Designing a nanobody against prephenate dehydrogenase

The target is prephenate dehydrogenase from Alteromonadaceae.

Target sequence: MNQVIDSLKQNLQLLYRKALDADARLDQLSAQGKGKFQQIFPAHAGFGTDNTRFSPYVAEVAEQVLQIEQAIDTPEPELIADTVKKMELLFSTLANFSASLKS

Starting nanobody: QVQLQESGGGLVQAGGSLRLSCAASGRTDLVFGMGWFRQAPGKEREFVATIDLFDGKTYYTDSVKGRFTISRDNAKNTVYLQMNSLKPDDTAVYYCAAGPFDRDNPDKESKYRYWGQGTQVTVSS

Predicted structure:
């Protein structure tokens, strides 16, 4: 369990850095009038936040990692699976966003 | 799992300055933001300032803008609050707060997981 939690935290640090970079690019584009930004994820993706920026979604995942760490016994497998799914969604969406900027 | 230790509080005359420090220790790997809240007697705790530990972006409540400066030393896991032009209304217990942090909601207490014991700042007229 400690190895899983440490891996989640390491990935979360990386995810936060990528989200900050992406949000800065979104802010630049908005300041230049170069886009309309919708929610990053639709409601059915499972996130409780609804935002046009990446960092609030990373903050939601960070709270889930803390819940996993603070579990008295074994954390619910569904919580771990949901956390991994959300991280994968964030990583892939950030990668697609970065690629779209190079085009 | 994160301990926060404040220092630097005290008694100062109006117009004076103080510098608060908050050192973080323990498992700091999910501490993305650190900041300060304050609570005056008989009032609810209110946001003062916070800093994003990754890119250094700072956030202040309106009543302290231009007078207070938050800064960081990531090598020491420490943040500082330089308080200038102090007013009696700044009298409060100042609490260090830290956590994963939601930088779009820097003033929300619920976004800070870890809290210090507080340090008293008293500004006499």

All structures and binding outcomes described here are computed predictions, not measurements.

1. What do the nanobody mutations L30M and R103S do together? L30 in CDR1 rests against the target's K9, L12, V65 and L66. R103 in CDR3 touches target L20 and S55, near the similarly charged R53. Prediction: The pair ranks lower than the starting design, which remains the parent. M30 keeps the leucine's contacts and adds target A62, while S103 hydrogen-bonds to S55 but gives up L20. Lost packing or methionine's greater flexibility may be responsible, though this step cannot separate the two.

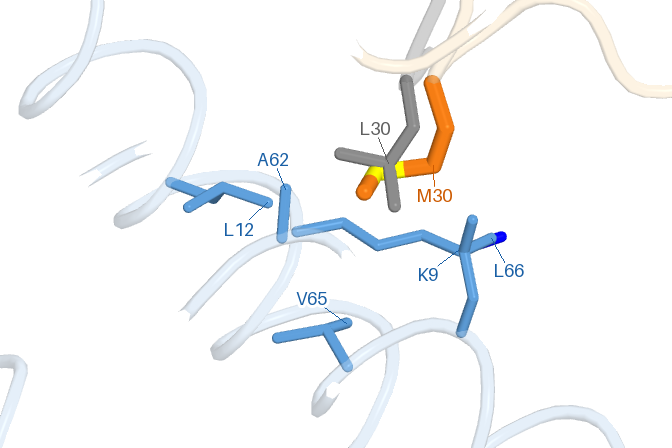
L30M beside target K9, L12, A62, V65 and L66, with the old side chain in gray, the new one in orange and target residues in blue. These views use one predicted model apiece and draw its polar contacts as dashes; the description keeps to bonds found in a majority of the models.

2. How does R113H in CDR3 fare, replacing an arginine that lies against target L66 and hydrogen-bonds to Q70? Prediction: The mutation is computed to be favorable and becomes part of the parent. H113 still touches L66, without the hydrogen bond in this model. Elsewhere, binder R103 leaves target S55, and binder D104 loses its salt bridge to target R53. A compact ring may suit this spot, but the contacts do not explain the gain.

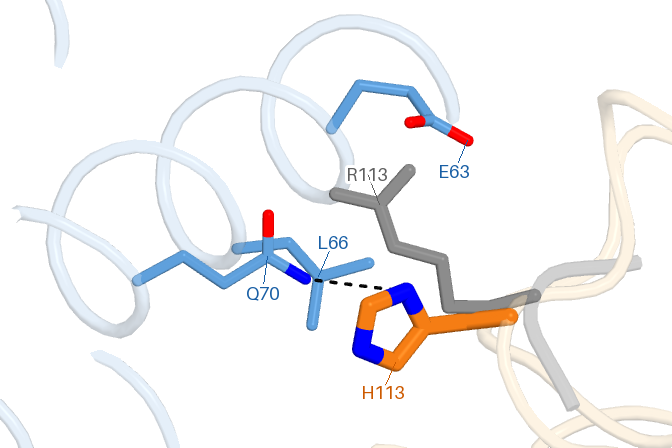
R113H with target E63, L66 and Q70.

3. What happens when CDR2 takes F54T and D55E? F54 lies across target Y16, R17 and L20 and makes a backbone hydrogen bond to R17, while D55 only grazes L20. Prediction: This variant ranks far lower, and the parent stays. It cannot be placed reliably on the target, so its contacts are unknown. A small, polar threonine probably cannot cover the surface that the ring does, although D55E may share the blame.

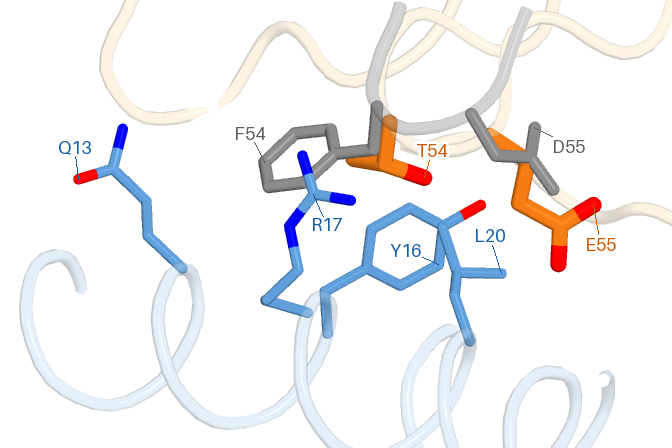
F54T and D55E overlaid on the parent's pose, with target Q13, Y16, R17 and L20.

4. What is the effect of R27Y and L30R in CDR1? R27 forms a salt bridge with target D6 close to the positive K9, and L30 sits among target K9, L12, V65 and L66. Prediction: The combination is computed to be strongly unfavorable and is dropped. No dependable binding arrangement emerges. Either mutation could plausibly do harm: tyrosine cannot keep the salt bridge, and arginine brings a positive charge to a largely hydrophobic patch beside K9.

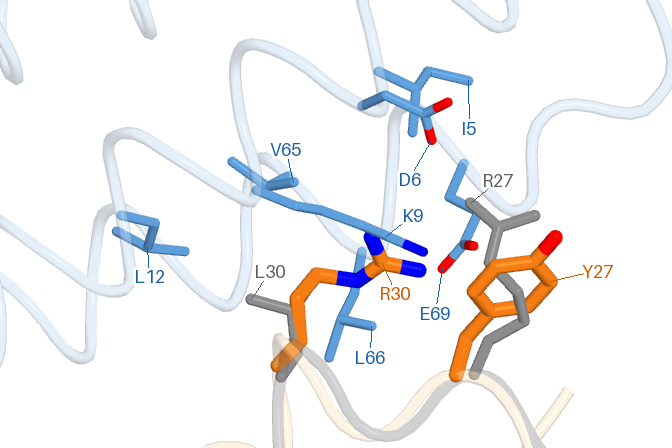
L30R and R27Y overlaid on the parent's pose, with target I5, D6, K9, L12, V65, L66 and E69.

5. Where does F54Q in CDR2 rank when paired with Y114F in CDR3? F54 covers target Y16, R17 and L20, whereas Y114 just brushes target L66. Prediction: It ranks far lower than the parent, which is retained, and the modelled position of the nanobody is uncertain. Trading a broad aromatic face for a flexible amide seems the likelier cause, since Y114 has so little contact, but the two mutations are not tested apart.

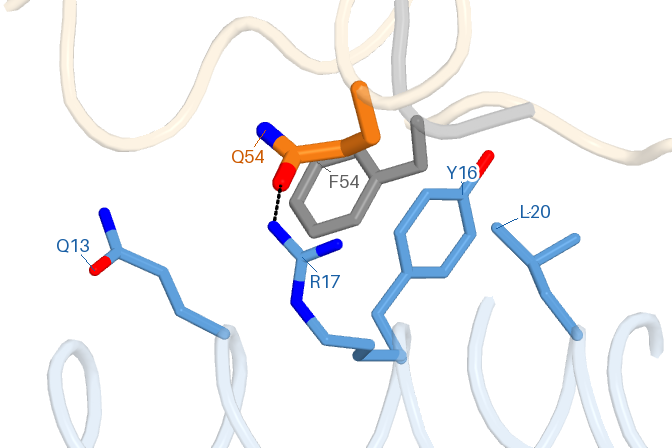
F54Q with target Q13, Y16, R17 and L20.

6. What follows from F32I in CDR1 together with D55I in CDR2? F32 sits against target L12, Q13 and Y16, and D55 has only a glancing contact with L20. Prediction: The two isoleucines are computed to be highly unfavorable and are not kept. The model gives no trustworthy complex. Isoleucine is hydrophobic, but its branched shape may be a poor substitute for the flat ring at 32. Removing the charge at 55 may also matter.

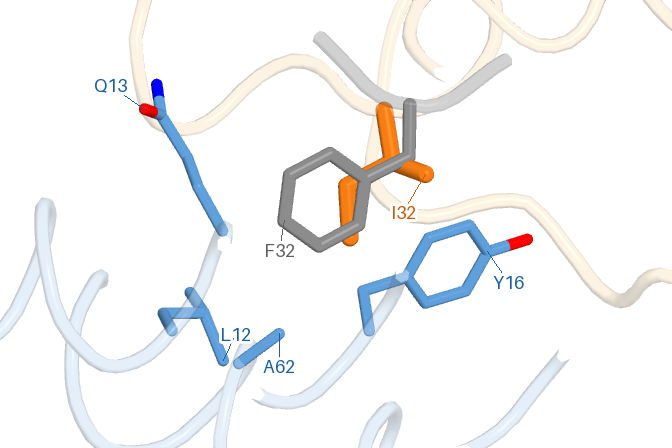
F32I with target L12, Q13, Y16 and A62.

7. How does the design respond to D29S in CDR1 and R103Q in CDR3? D29 lies against target K9, forms a salt bridge with it and makes a backbone hydrogen bond to Q13. R103 touches target L20. Prediction: The design ranks much lower, leaving the parent in place. Neither S29 nor Q103 holds a consistent contact with the target. Losing both a charge pair and the packing on L20 may unsettle the interface, with each mutation's share unknown.

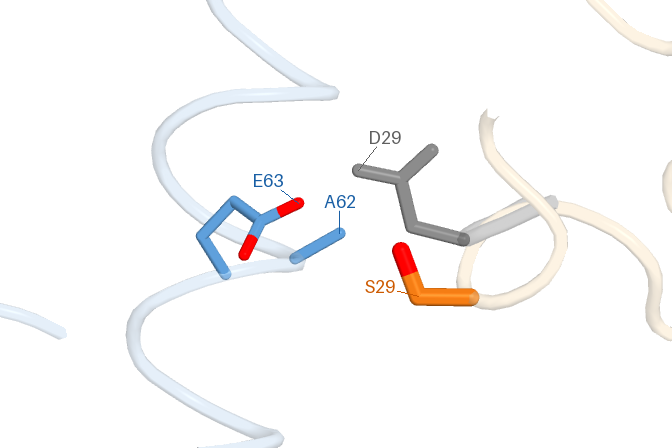
D29S with target A62 and E63, the parent overlaid on the variant's pose.

8. What does F54P do alone, replacing the CDR2 ring that spans target Y16, R17 and L20? Prediction: Proline is computed to be unfavorable, so the parent keeps F54. P54 still touches Y16 and L20, but both the packing against R17 and the backbone hydrogen bond to it disappear. Proline probably covers too little of this helix, and its constrained backbone may also alter the loop.

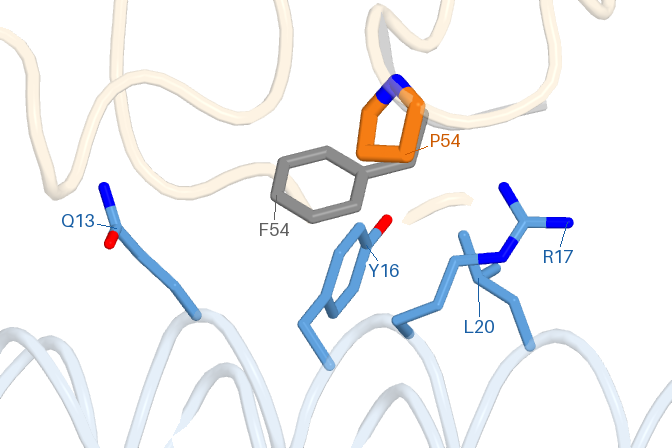
F54P with target Q13, Y16, R17 and L20.

9. What about F54Y in CDR2 combined with N105K in CDR3? F54 contacts target Y16, R17 and L20, while N105 has no lasting partner on the target. Prediction: This pair ranks higher, and both mutations are carried forward. Y54 preserves the packing, though not the backbone hydrogen bond to R17, and K105 makes no stable contact. Binder L30 and F32 gain target A62, binder P100 gains A59, and F32 leaves L12. Retaining an aromatic ring probably suits the site, but neither mutation can be credited alone.

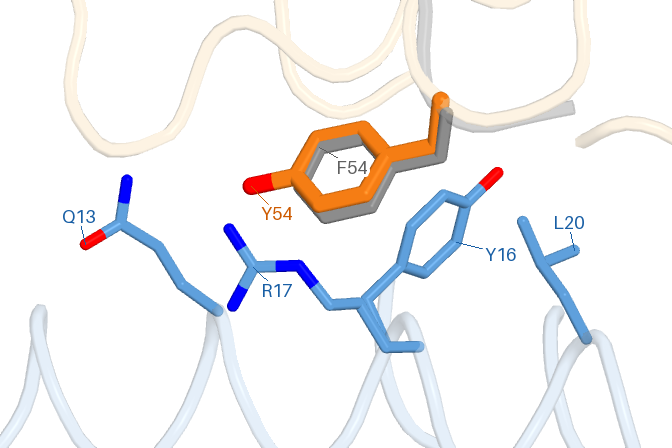
F54Y with target Q13, Y16, R17 and L20.

10. How does F32V compare with the parent, where this CDR1 phenylalanine now touches target Y16 and A62? Prediction: Valine ranks far lower and is discarded. The nanobody has no well-defined placement on the target. Because this is a single mutation, it points directly to position 32, where valine is probably too short to bridge Y16 on one helix and A62 on another.

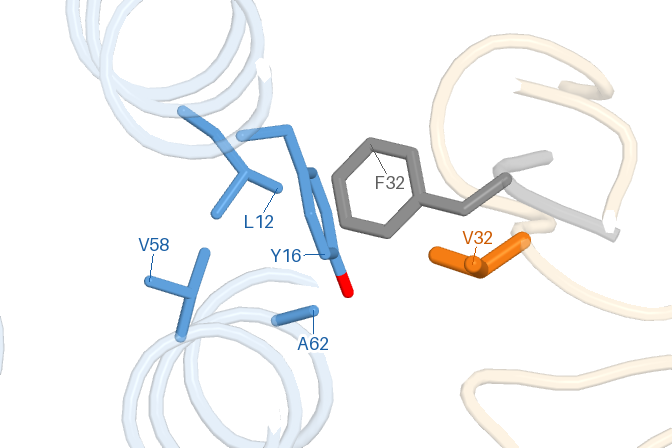
F32V with target L12, Y16, V58 and A62.

11. What comes of Y114W, at a CDR3 position where tyrosine only skims target L66? Prediction: The ranking is essentially unchanged, and the parent keeps Y114. The larger W114 does settle against L66. That leucine is already contacted by other binder residues, so further coverage may have little to add.

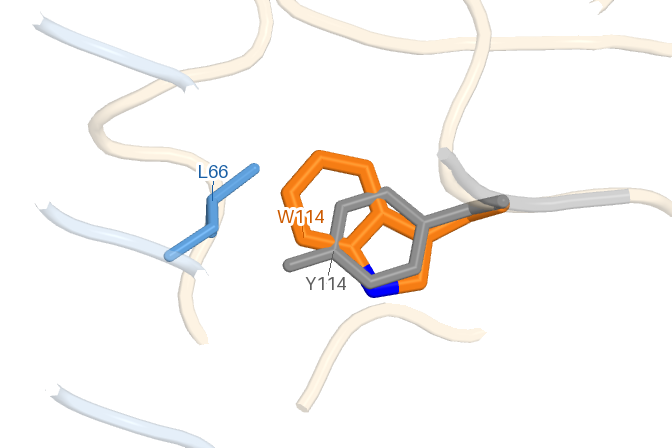
Y114W with target L66.

12. What does L30A do in CDR1, where the leucine meets target K9, L12, A62, V65 and L66? Prediction: The mutation is computed to be unfavorable and is left behind. A30 reaches only L66. Binder F32 picks up target V58, but binder D29 loses its backbone hydrogen bond to Q13. A methyl group probably leaves the hydrophobic patch between the helices underfilled and the neighboring loop less well supported.

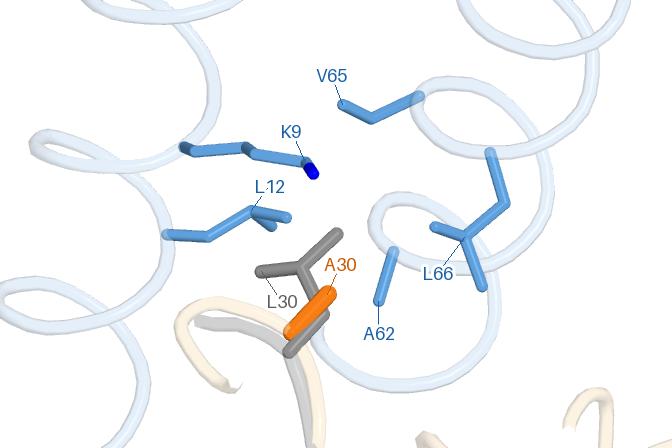
L30A with target K9, L12, A62, V65 and L66.

13. What is the result of F32P, which puts proline in place of the CDR1 ring touching target Y16 and A62? Prediction: The variant ranks far lower, and the parent stands. No reliable bound structure is found. Like valine, proline lacks the reach and flat face of phenylalanine, which is the likely problem. It may distort CDR1 as well.

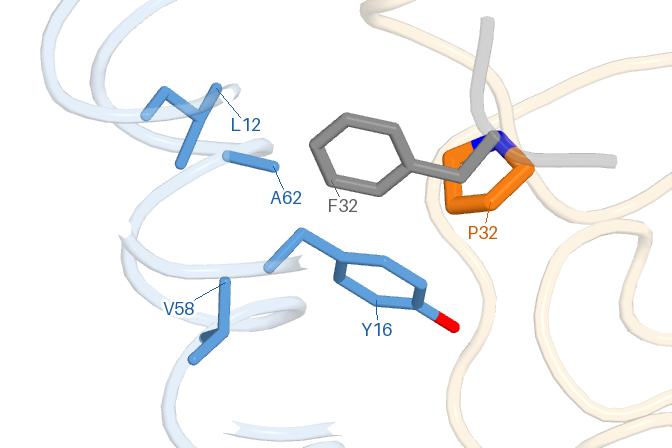
F32P with target L12, Y16, V58 and A62.

14. How does D55E fare by itself, lengthening a CDR2 side chain that now rests on target L20? Prediction: Glutamate ranks lower, so aspartate stays. E55 still touches L20, and binder Y54 gains a hydrogen bond to target Q13. Binder R103 leaves L20 and forms salt bridges with target D23 and D27. One possible reading is that these polar contacts, which compete with water, do not repay the lost packing on L20.

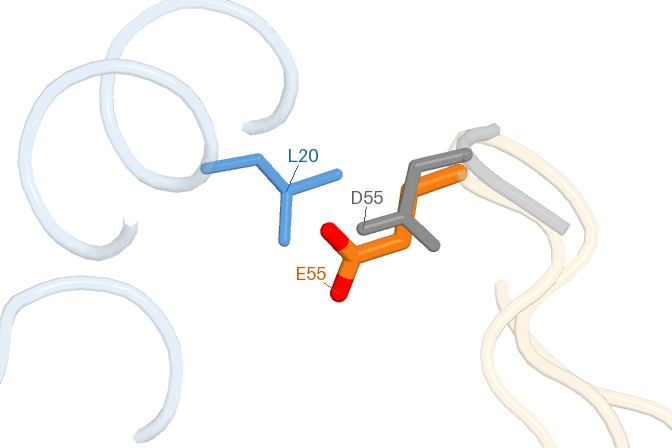
D55E with target L20.

15. What happens with F101L in CDR3, where phenylalanine makes only faint contact with target Y16 and A59? Prediction: Leucine is computed to be favorable and joins the parent. L101 touches the same residues just as lightly. Binder F32 regains target Q13, while binder P100 and D102 lose their packing on target A59 and P56, respectively. A smaller side chain may let the loops settle differently, but the contacts offer no clear explanation.

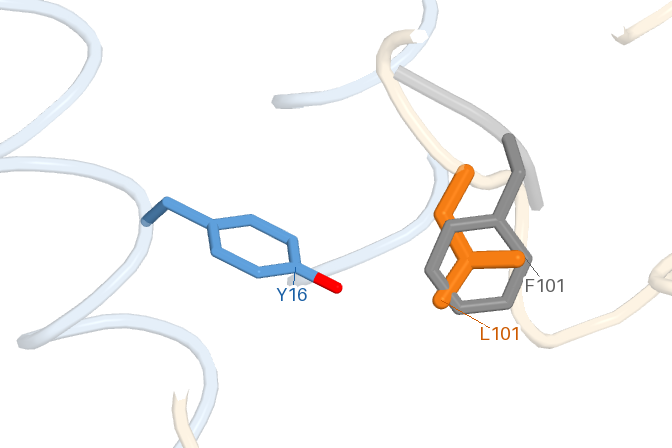
F101L with target Y16.

16. Where does D102W rank, replacing a CDR3 aspartate that grazes target P56 and A59? Prediction: It comes out about level with the parent and is not adopted. W102 lies against target P56, A59, E60 and E63 and hydrogen-bonds to E63, and binder D104 gains P56. However, binder K111 loses its salt bridge to E63, and binder F32 loses target Q13. The gains and losses may roughly cancel.

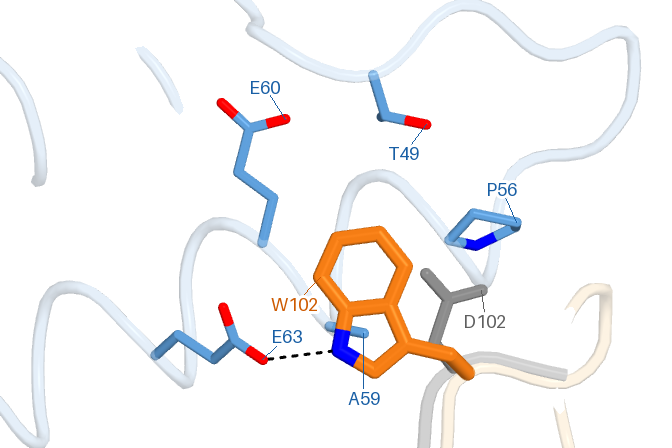
D102W with target T49, P56, A59, E60 and E63.

The best design overall comes from step 15. It carries F54Y, F101L, N105K and R113H, ranks far higher than the starting nanobody and has a confidently predicted interface.

Final sequence: QVQLQESGGGLVQAGGSLRLSCAASGRTDLVFGMGWFRQAPGKEREFVATIDLYDGKTYYTDSVKGRFTISRDNAKNTVYLQMNSLKPDDTAVYYCAAGPLDRDKPDKESKYHYWGQGTQVTVSS

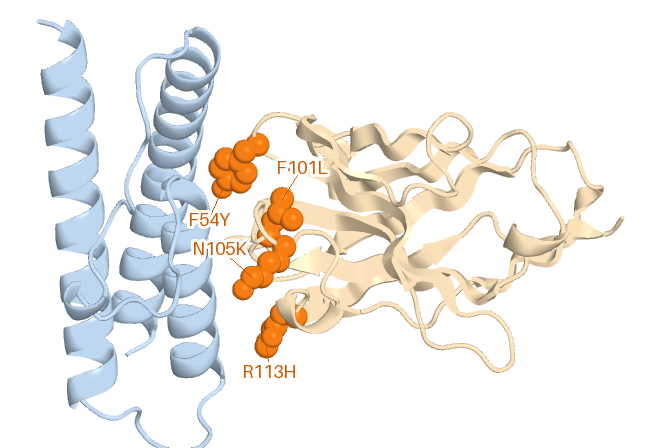
The whole final complex, with the target in pale blue, the binder in pale orange and side chains that differ from the start as orange spheres.

What does this target want from a binder? The predictions favor well-fitted hydrophobic and aromatic side chains across its helices. In CDR1, they favor leucine at 30, against target K9, L12, A62, V65 and L66, and phenylalanine at 32, spanning L12, Q13, Y16 and A62. In CDR2, they favor an aromatic ring at 54 over target Y16, R17 and L20, and aspartate rather than glutamate at 55. In CDR3, histidine is preferred to arginine at 113, where the final model has it touching target L66 and hydrogen-bonding to Q70, and leucine is preferred to phenylalanine at 101.

Around this core, the best model has salt bridges from binder R27 to target D6 and from binder K111 to target E63. Binder D29, D52 and D104 hydrogen-bond to target Q13, Y16 and N51, respectively, the first through a backbone contact. Binder P100 rests on target A62 and L66, and binder R103 on L20. No step isolates these residues, so their individual worth is less certain.

The predictions argue against shrinking the side chains at 30, 32 or 54, most strongly at 32. Charge at 30 and non-aromatic polar residues at 54 also look unfavorable, though only in paired mutations. Extra contacts alone are a poor guide: tryptophan at 102 or 114 touches more of the target without improving predicted binding.